# Changing a minibinder against a PKD domain-containing protein

The target is a PKD domain-containing protein from Methanosarcina.

Target sequence: SSTKQNPTHKYSKAGKYTVTLKVTNAAGSNTVTKSNYITVTGTSQAPVADFWGWPLSGKAPLKVTFTETSKGSPTSWKWDFGDGKSSTEKSPTHTYSAARTYTVKLTATNAAGSSTKTKWNYIKVAK

Starting binder sequence: DELAAIAEQIASELPDLARERLGLSEGDEVLEVKVFQYDPEAGVLYVEVDIKRDGSTEEHGLVFEIPADIPSSELREYLKEELGEFSLEEV

Modelled complex:
């Protein structure tokens, strides 16, 4: 994929910026990097974990599909579904067997670190 | 456009209510209020208020349901009751 930003506006601060463009053609995809053109001071930040699930309520057993929406390009994920079970899938489907309210947690990780999003009383399962 | 009016009222009132009801201190942040889903069969709006405690890297989403037909005059008290279901020690 390619990500384009207005370089004049986005790079007004002091420092160095590395600009990477991903170019796809009929033969395949290539990455073009303009080295030493602009360098951003510092490294990538840890992700900002986020997610949503659907459905959020229903009768047991309730099958919920979770979709990861984190910022910061995570490279790994850890889900705590609140029922003692977990997953490392990016966007898992999970089935809740017992009727109760569950708090769900996602930890998203990249090379710069980890962050956690906890959604309290998120999934409500009824008998 | 009654749903939009309710969503606007929720977004305007919820940050201060969350801060008050949860006892958030000056360094704690209410990051965002989301009215993100309407379920016409159940007649509810799904709402999330995102908060971050001072000095923490964790974000917390408090999620609850609001009757989509709630009168404007009753909304503030309803939000206070829903927020009372959450514990500051857990968040």
């Amino acid at each position: 994929s390619s990500t384009k930003q207005n370089p004049t506006h986005k790079y007004s601060k002091a420092g160095k910026y590395t600009v990477t463009l991903k170019v796809t053609n009929a033969a395949g995809s290539n990455t073009v990097t303009k080295s030493n053109y602009i360098t951003v001071t510092g490294t990538s930040q840890a992700p900002v974990a986020d997610f949503w699930g659907w459905p959020l309520s229903g009768k047991a057993p309730l099958k919920v599909t979770f979709t990861e929406t984190s910022k910061g390009s995570p490279t790994s994920w850890k889900w705590d579904f609140g029922d003692g079970k977990s997953s490392t899938e990016k966007s898992p489907t999970h089935t809740y067997s017992a009727a109760r309210t569950y708090t769900v947690k996602l930890t998203a990780t990249n090379a710069a670190g980890s962050s956690t999003k906890t959604k309290w009383n998120y999934i409500k399962v009824a008998k | 456009d009654e749903l939009a009016a309710i969503a606007e009222q929720i977004a305007s009132e919820l940050p201060d209510l969350a801060r008050e009801r949860l006892g958030l201190s000056e360094g704690d942040e209410v990051l965002e209020v989301k009215v993100f889903q309407y379920d016409p069969e159940a007649g509810v709006l799904y709402v999330e208020v995102d908060i971050k405690r001072d000095g923490s890297t964790e974000e917390h989403g408090l999620v609850f349901e609001i009757p989509a037909d709630i009168p404007s005059s009753e909304l503030r008290e309803y939000l206070k009751e829903e927020l009372g279901e959450f514990s500051l020690e857990e968040v």

The structures and the effect of every change are inferred from computer predictions, not measured.

## 1. His60Leu and Gly61Ser

Q: In binder strand 4, His60 rests against and hydrogen-bonds to target Trp120, while the Gly61 backbone pairs with target Thr118 and Trp120. What do His60Leu and Gly61Ser do together?

A: Predicted affinity decreases sharply, and no reliable pose emerges. Leucine cannot make histidine's side-chain hydrogen bond, and serine might crowd the paired strands, but this variant cannot separate the two effects.

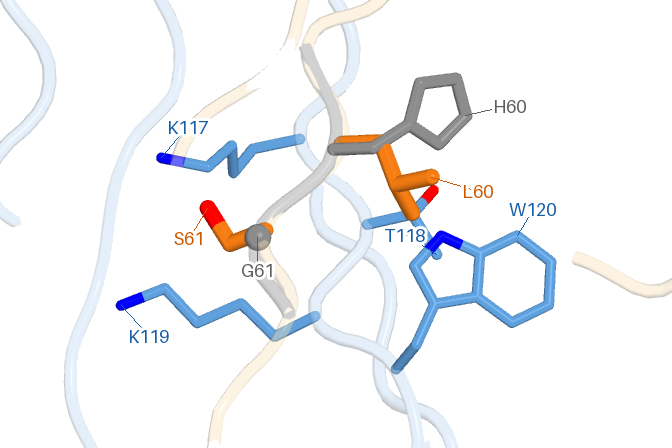
His60Leu and Gly61Ser on the earlier pose, with old side chains gray, new ones orange, and target Lys117, Thr118, Lys119 and Trp120 blue. These views use one predicted model apiece and draw its polar contacts as dashes; the description keeps to bonds found in a majority of the models.

## 2. Glu90Arg

Q: Binder loop residue Glu90 lies against target Trp120. Does reversing its charge with Glu90Arg matter?

A: Computed binding stays about level, so the starting design remains the running best. Arginine also meets Trp120, though the pose shifts and binder Val91 leaves that ring. Charge seems unimportant to this contact.

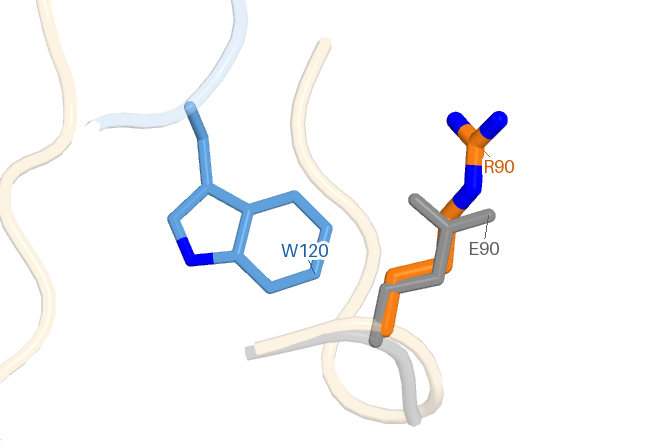
Glu90Arg beside target Trp120, with the old binder laid onto the new pose.

## 3. Glu48Arg

Q: Glu48, in binder strand 3, forms salt bridges with target Lys117 and Lys119 but also sits near the negative target Asp50. How does Glu48Arg fare?

A: It comes out far behind in the prediction, with no dependable placement on the target. A positive charge facing the lysines probably costs more than any attraction to target Asp50 could repay.

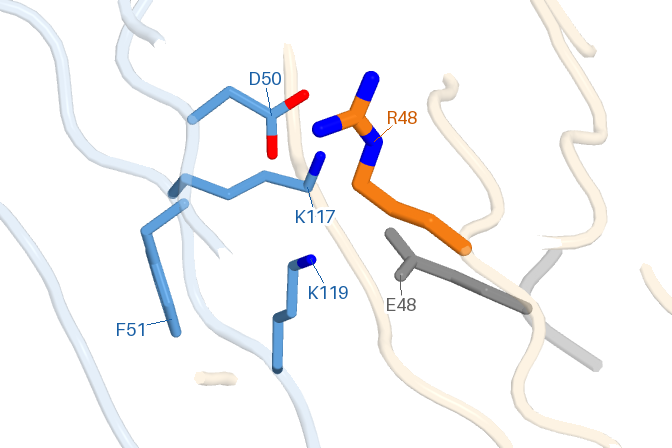
Glu48Arg on the earlier pose, with target Asp50, Phe51, Lys117 and Lys119.

## 4. Phe36Ile

Q: Phe36, in a binder loop, leans on target Leu56. What follows from Phe36Ile?

A: Predicted affinity is essentially unchanged, and the change is not kept. Isoleucine only grazes target Leu56 and Tyr122. In the shifted pose, binder Tyr46 hydrogen-bonds to target Ser57, binder Val63 pairs with the backbone of target Trp120, and binder Val91 loses its Trp120 contact. The phenyl ring appears dispensable.

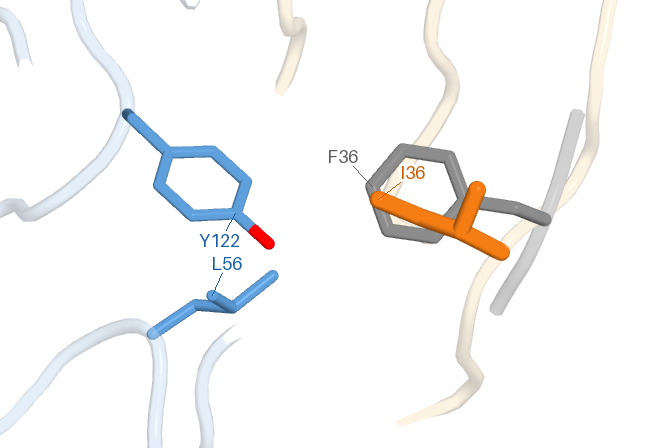
Phe36Ile with target Leu56 and Tyr122.

## 5. Glu48Asp and Leu62Glu

Q: Binder Glu48 bridges target Lys117 and Lys119, and Leu62 in binder strand 4 presses on target Trp120. What happens with Glu48Asp plus Leu62Glu?

A: Computed binding goes down steeply, and the pose becomes uncertain. Aspartate may be too short to reach the lysines well, while glutamate puts a charge into a hydrophobic contact. Either could be responsible.

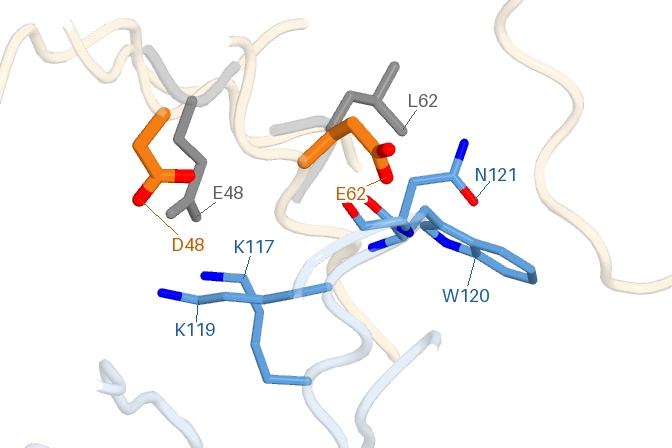
Glu48Asp and Leu62Glu on the earlier pose, with target Lys117, Lys119, Trp120 and Asn121.

## 6. Glu58His

Q: Glu58, in the loop before binder strand 4, touches target Thr116. What does Glu58His do?

A: Predicted affinity increases, and this variant becomes the running best. Histidine keeps the Thr116 contact and adds a hydrogen bond to target Thr118, which plausibly secures the end of the paired strands.

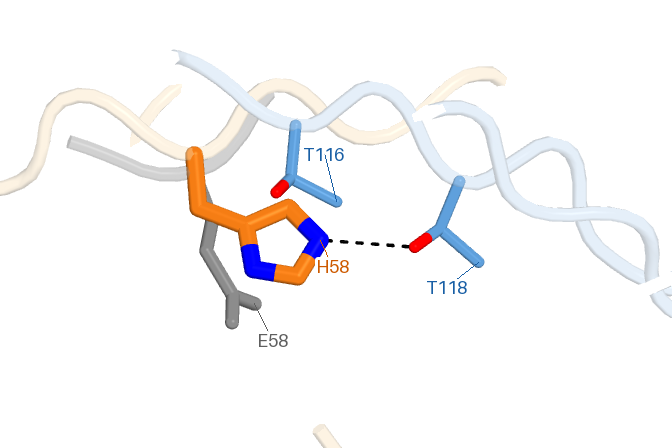
Glu58His with target Thr116 and Thr118, the old binder laid onto the new pose.

## 7. Glu8Arg and Gly61Ser

Q: Glu8, in binder helix 1, forms a salt bridge with target Lys34, and binder Gly61 pairs with target Thr118 and Trp120. How do Glu8Arg and Gly61Ser fare together?

A: The prediction is roughly a tie, and neither change is carried forward. Arg8 has no lasting target contact, while Ser61 keeps the backbone bonds and meets target Lys119. Binder Val63 gains a backbone bond to target Trp120, and binder Lys34 loses its salt bridge to target Asp50. Serine seems tolerable here, making His60Leu the likelier cause of the loss in variant 1.

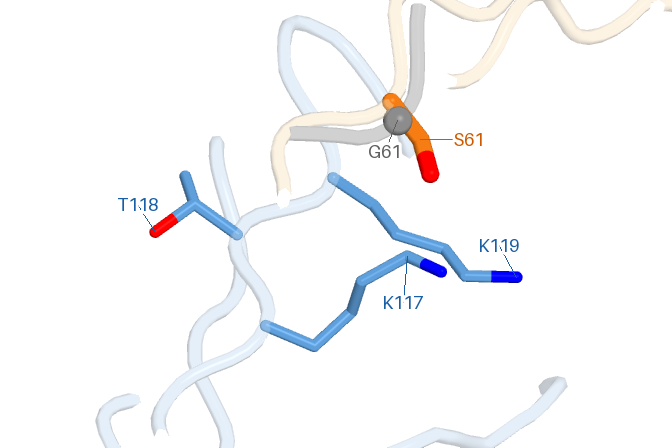
Gly61Ser with target Lys117, Thr118 and Lys119.

## 8. Tyr46Arg

Q: Tyr46, in binder strand 3, lies against target Trp54 and Leu56. What is the effect of Tyr46Arg?

A: Computed binding goes down. Arginine gives up both contacts and merely brushes target Ser57, suggesting that this hydrophobic patch prefers an aromatic ring to a flexible, charged chain.

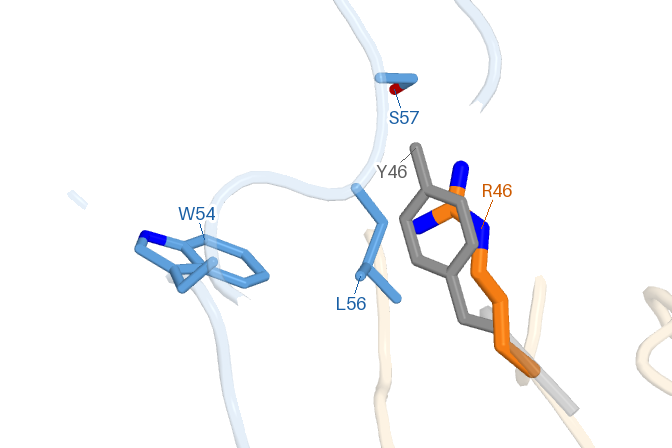
Tyr46Arg with target Trp54, Leu56 and Ser57.

## 9. Glu59Phe

Q: Glu59, in binder strand 4, makes backbone hydrogen bonds with target Thr116 and Thr118 and lies along target Lys117. What does Glu59Phe bring?

A: The variant comes out behind in the prediction. Phenylalanine keeps these contacts and adds target Ser115, so lost contacts do not explain the result. A negative charge near Lys117 may matter.

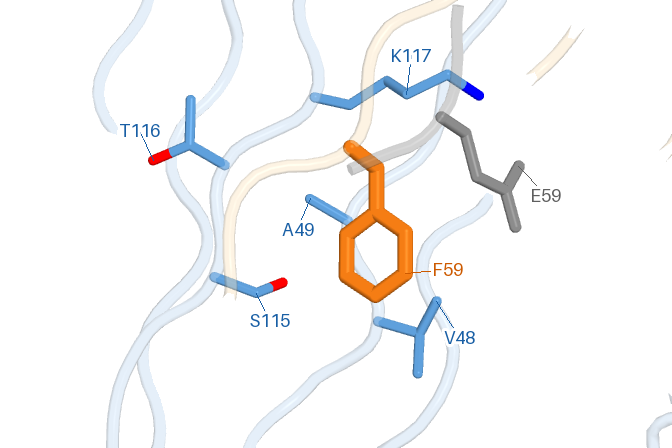
Glu59Phe with target Val48, Ala49, Ser115, Thr116 and Lys117.

## 10. Phe36Glu

Q: Binder Phe36 still rests on target Leu56. What happens when Phe36Glu puts a charge in this loop?

A: Computed binding goes up, and Glu36 joins His58 in the running best. The pose shifts, with Glu36 touching target Lys22 and making a backbone hydrogen bond to target Thr24, while binder Tyr38 loses its backbone bond to Lys22. An acid may suit the lysine-rich target, but the movement leaves the cause uncertain.

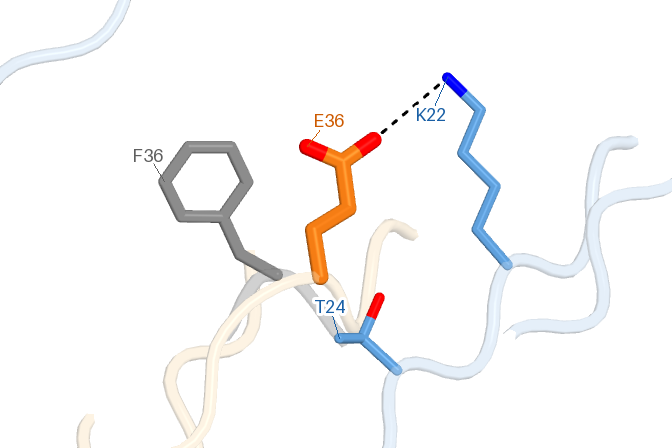
Phe36Glu with target Lys22 and Thr24, the old binder laid onto the new pose.

## 11. His58Lys

Q: Binder His58 sits against target Thr116 and Thr118, hydrogen-bonding to the latter. How does His58Lys compare?

A: Predicted affinity decreases. Lysine only skims Thr116, and the binder moves, bringing its Asp39 against target Trp54. Losing the Thr118 hydrogen bond is a likely cost.

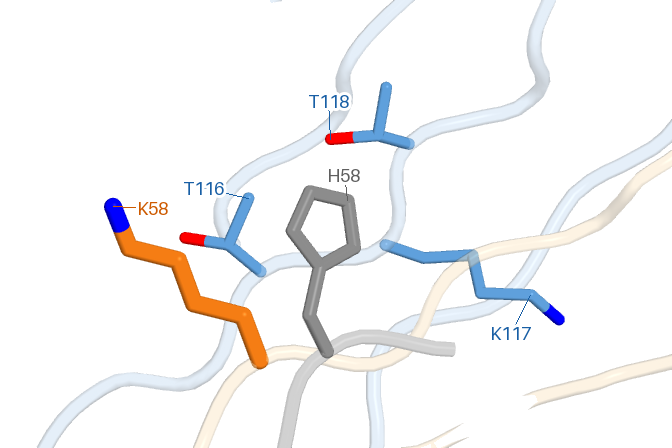
His58Lys with target Thr116, Lys117 and Thr118.

## 12. Glu59Val

Q: Binder Glu59 pairs with the target strand and contacts target Lys117. Valine is common in strands, so what does Glu59Val do?

A: Computed binding goes down a long way, leaving no trustworthy pose. A short, branched, neutral side chain probably cannot replace glutamate's reach and charge beside Lys117.

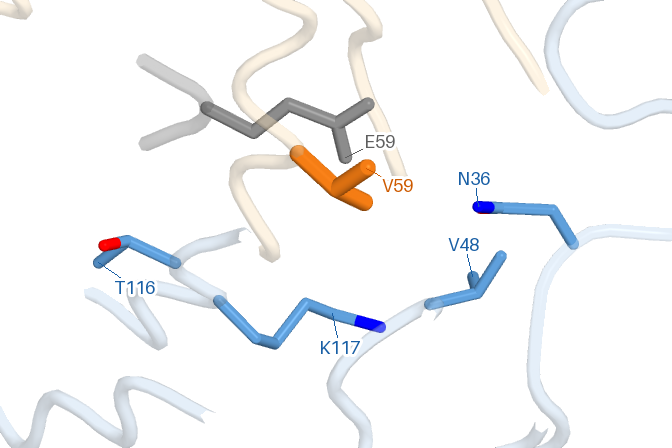
Glu59Val with target Asn36, Val48, Thr116 and Lys117.

## 13. Ala11Asn and His58Phe

Q: Ala11, in binder helix 1, has no consistent target contact, whereas binder His58 engages target Thr116 and Thr118. What comes of Ala11Asn with His58Phe?

A: The pair comes out far behind in the prediction. Asn11 gains no steady contact, and Phe58 keeps only Thr116. The shifted pose adds a salt bridge from binder Glu36 to target Lys119 and brings binder Asp39 onto target Trp54. The missing Thr118 hydrogen bond again fits the loss, although asparagine could also unsettle the helix.

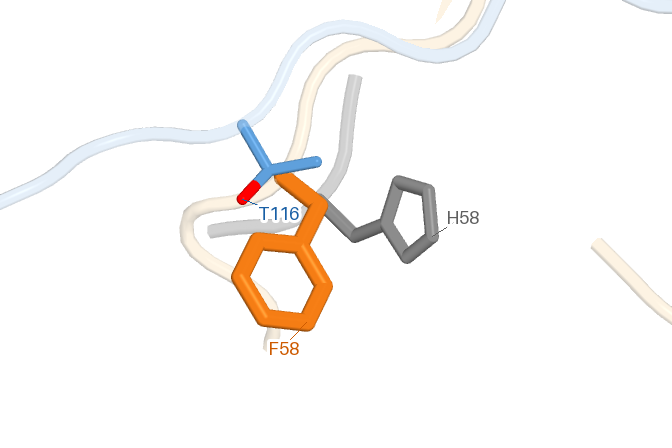
His58Phe with target Thr116, the old binder laid onto the new pose.

## 14. Gly27Glu and Glu90Asn

Q: In the binder's loops, Gly27 has no regular target partner and Glu90 now just brushes target Trp120. Do Gly27Glu and Glu90Asn make a difference?

A: Predicted affinity holds about steady, and the running best stands. Glu27 finds no partner either. Asn90 settles against Trp120, and a shift brings binder Asp39 to target Trp54. Both changed positions appear permissive.

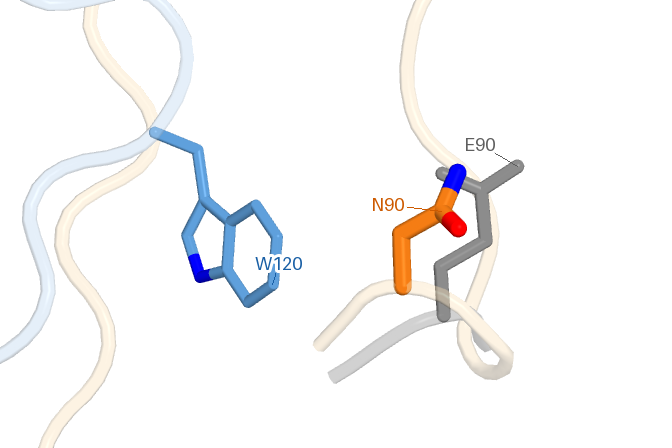
Glu90Asn with target Trp120.

## 15. Val30Ala and Glu59Ala

Q: Val30, in binder strand 1, makes no stable target contact, while binder Glu59 lies along target Lys117. What if Val30Ala and Glu59Ala trim both?

A: Predicted affinity decreases greatly. Ala30 stays out of the interface, and Ala59 keeps its backbone bonds but loses Lys117. The pose moves, separating binder Phe86 from target Asn121. As with the other Glu59 changes, backbone pairing alone seems insufficient, though Val30Ala might also weaken the fold.

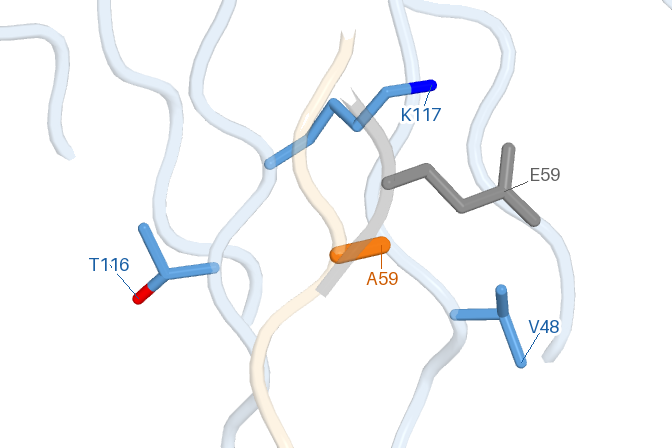
Glu59Ala with target Val48, Thr116 and Lys117.

## 16. Glu65Asp

Q: Glu65, in binder strand 4, lightly touches target Ser57 and Lys124. What results from shortening it with Glu65Asp?

A: Computed binding goes down sharply, and the binder has no convincing placement. Such faint contacts do not explain so large a loss. Aspartate's shorter reach or poorer fit to strands might contribute.

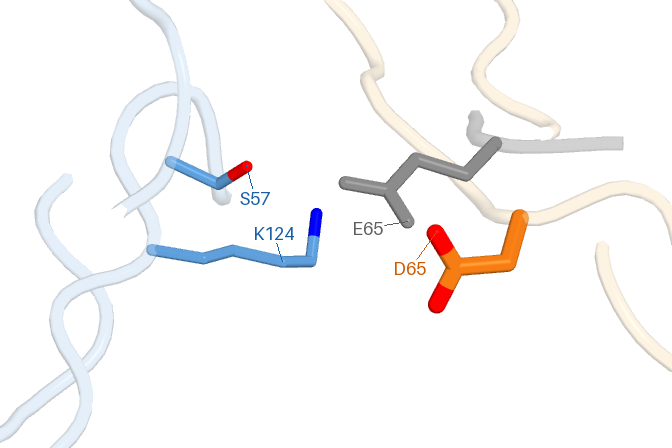
Glu65Asp on the earlier pose, with target Ser57 and Lys124.

## 17. Asp16Asn and Tyr78Arg

Q: Neither Asp16 in binder helix 1 nor Tyr78 in helix 2 holds a steady target contact. How do Asp16Asn and Tyr78Arg fare?

A: The variant comes out ahead in the prediction, and both changes enter the running best. The pose shifts, but neither new residue steadily touches the target. Contacts do not explain the gain, and neither change can be credited alone.

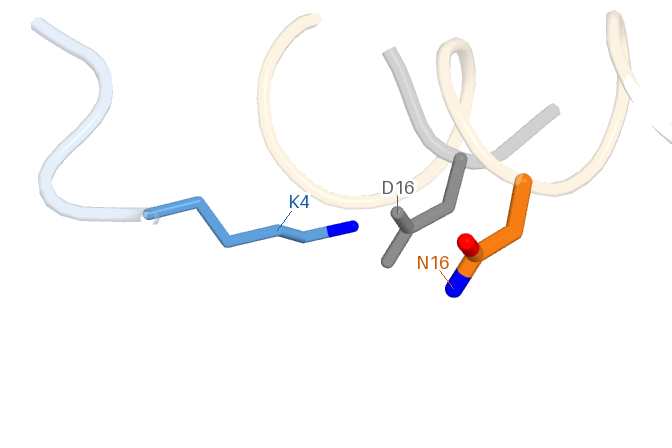
Asp16Asn with target Lys4.

## 18. Asp39Ser and Tyr46Val

Q: Asp39, in binder strand 2, touches target Trp54. Binder Tyr46 covers target Trp54 and Leu56 and hydrogen-bonds to target Ser57. What do Asp39Ser and Tyr46Val do?

A: Predicted affinity decreases. Ser39 hardly reaches Trp54, and Val46 retains only Leu56. As the pose shifts, binder Tyr38 moves onto both, while binder Gln37 loses target Gly53 and Trp54. The smaller side chains probably cover this patch less well, though their separate effects are unknown.

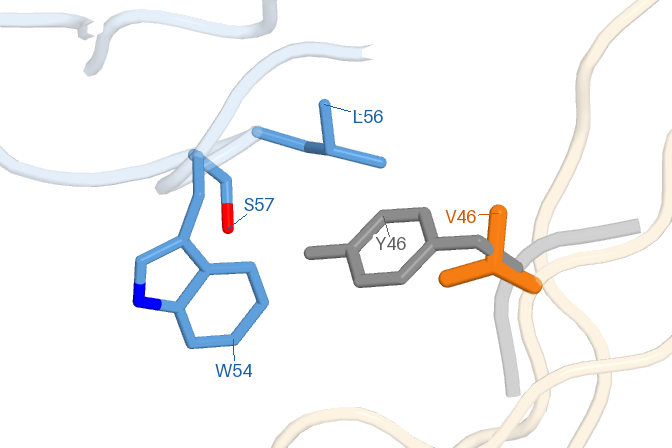
Tyr46Val with target Trp54, Leu56 and Ser57.

## The overall best design

Variant 17 is the overall best, carrying Asp16Asn, Phe36Glu, Glu58His and Tyr78Arg. It comes out far ahead of the start in the prediction, with a confidently modelled interface. The Glu36 contacts seen in variant 10 do not persist there.

Final binder sequence: DELAAIAEQIASELPNLARERLGLSEGDEVLEVKVEQYDPEAGVLYVEVDIKRDGSTHEHGLVFEIPADIPSSELRERLKEELGEFSLEEV

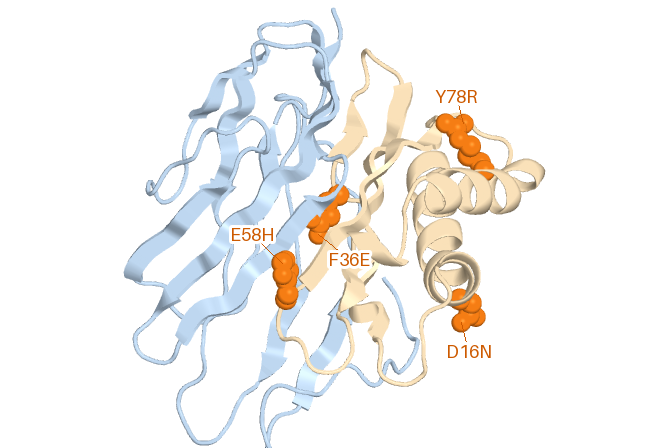
The whole final complex, with the target pale blue, the binder pale orange and side chains that differ from the start as orange spheres.

## What this target wants from a binder

The predictions favor a binder strand that pairs with target Thr116, Thr118 and Trp120 through the backbones of binder positions 59, 61 and 63. Just before it, histidine is the best residue tried at 58, probably for its hydrogen bond to target Thr118. Binder His60, Leu62 and Phe86 surround target Trp120 with rings and hydrophobic surface.

Target Lys117 and Lys119 appear to want acidic partners, supplied by binder Glu48, Asp50 and Glu59. The target's Trp54 and Leu56 patch favors tyrosine at binder position 46, supported by binder Gln37 and Asp39.

The predictions argue against a positive charge at binder positions 46, 48 or 58, hydrophobic replacements for Glu59, and shortening Glu65. His60Leu, Glu48Asp, Leu62Glu and Tyr46Val are also suspect, though each appears only alongside another change. Binder positions 27, 36 and 90 seem to leave more room for variation.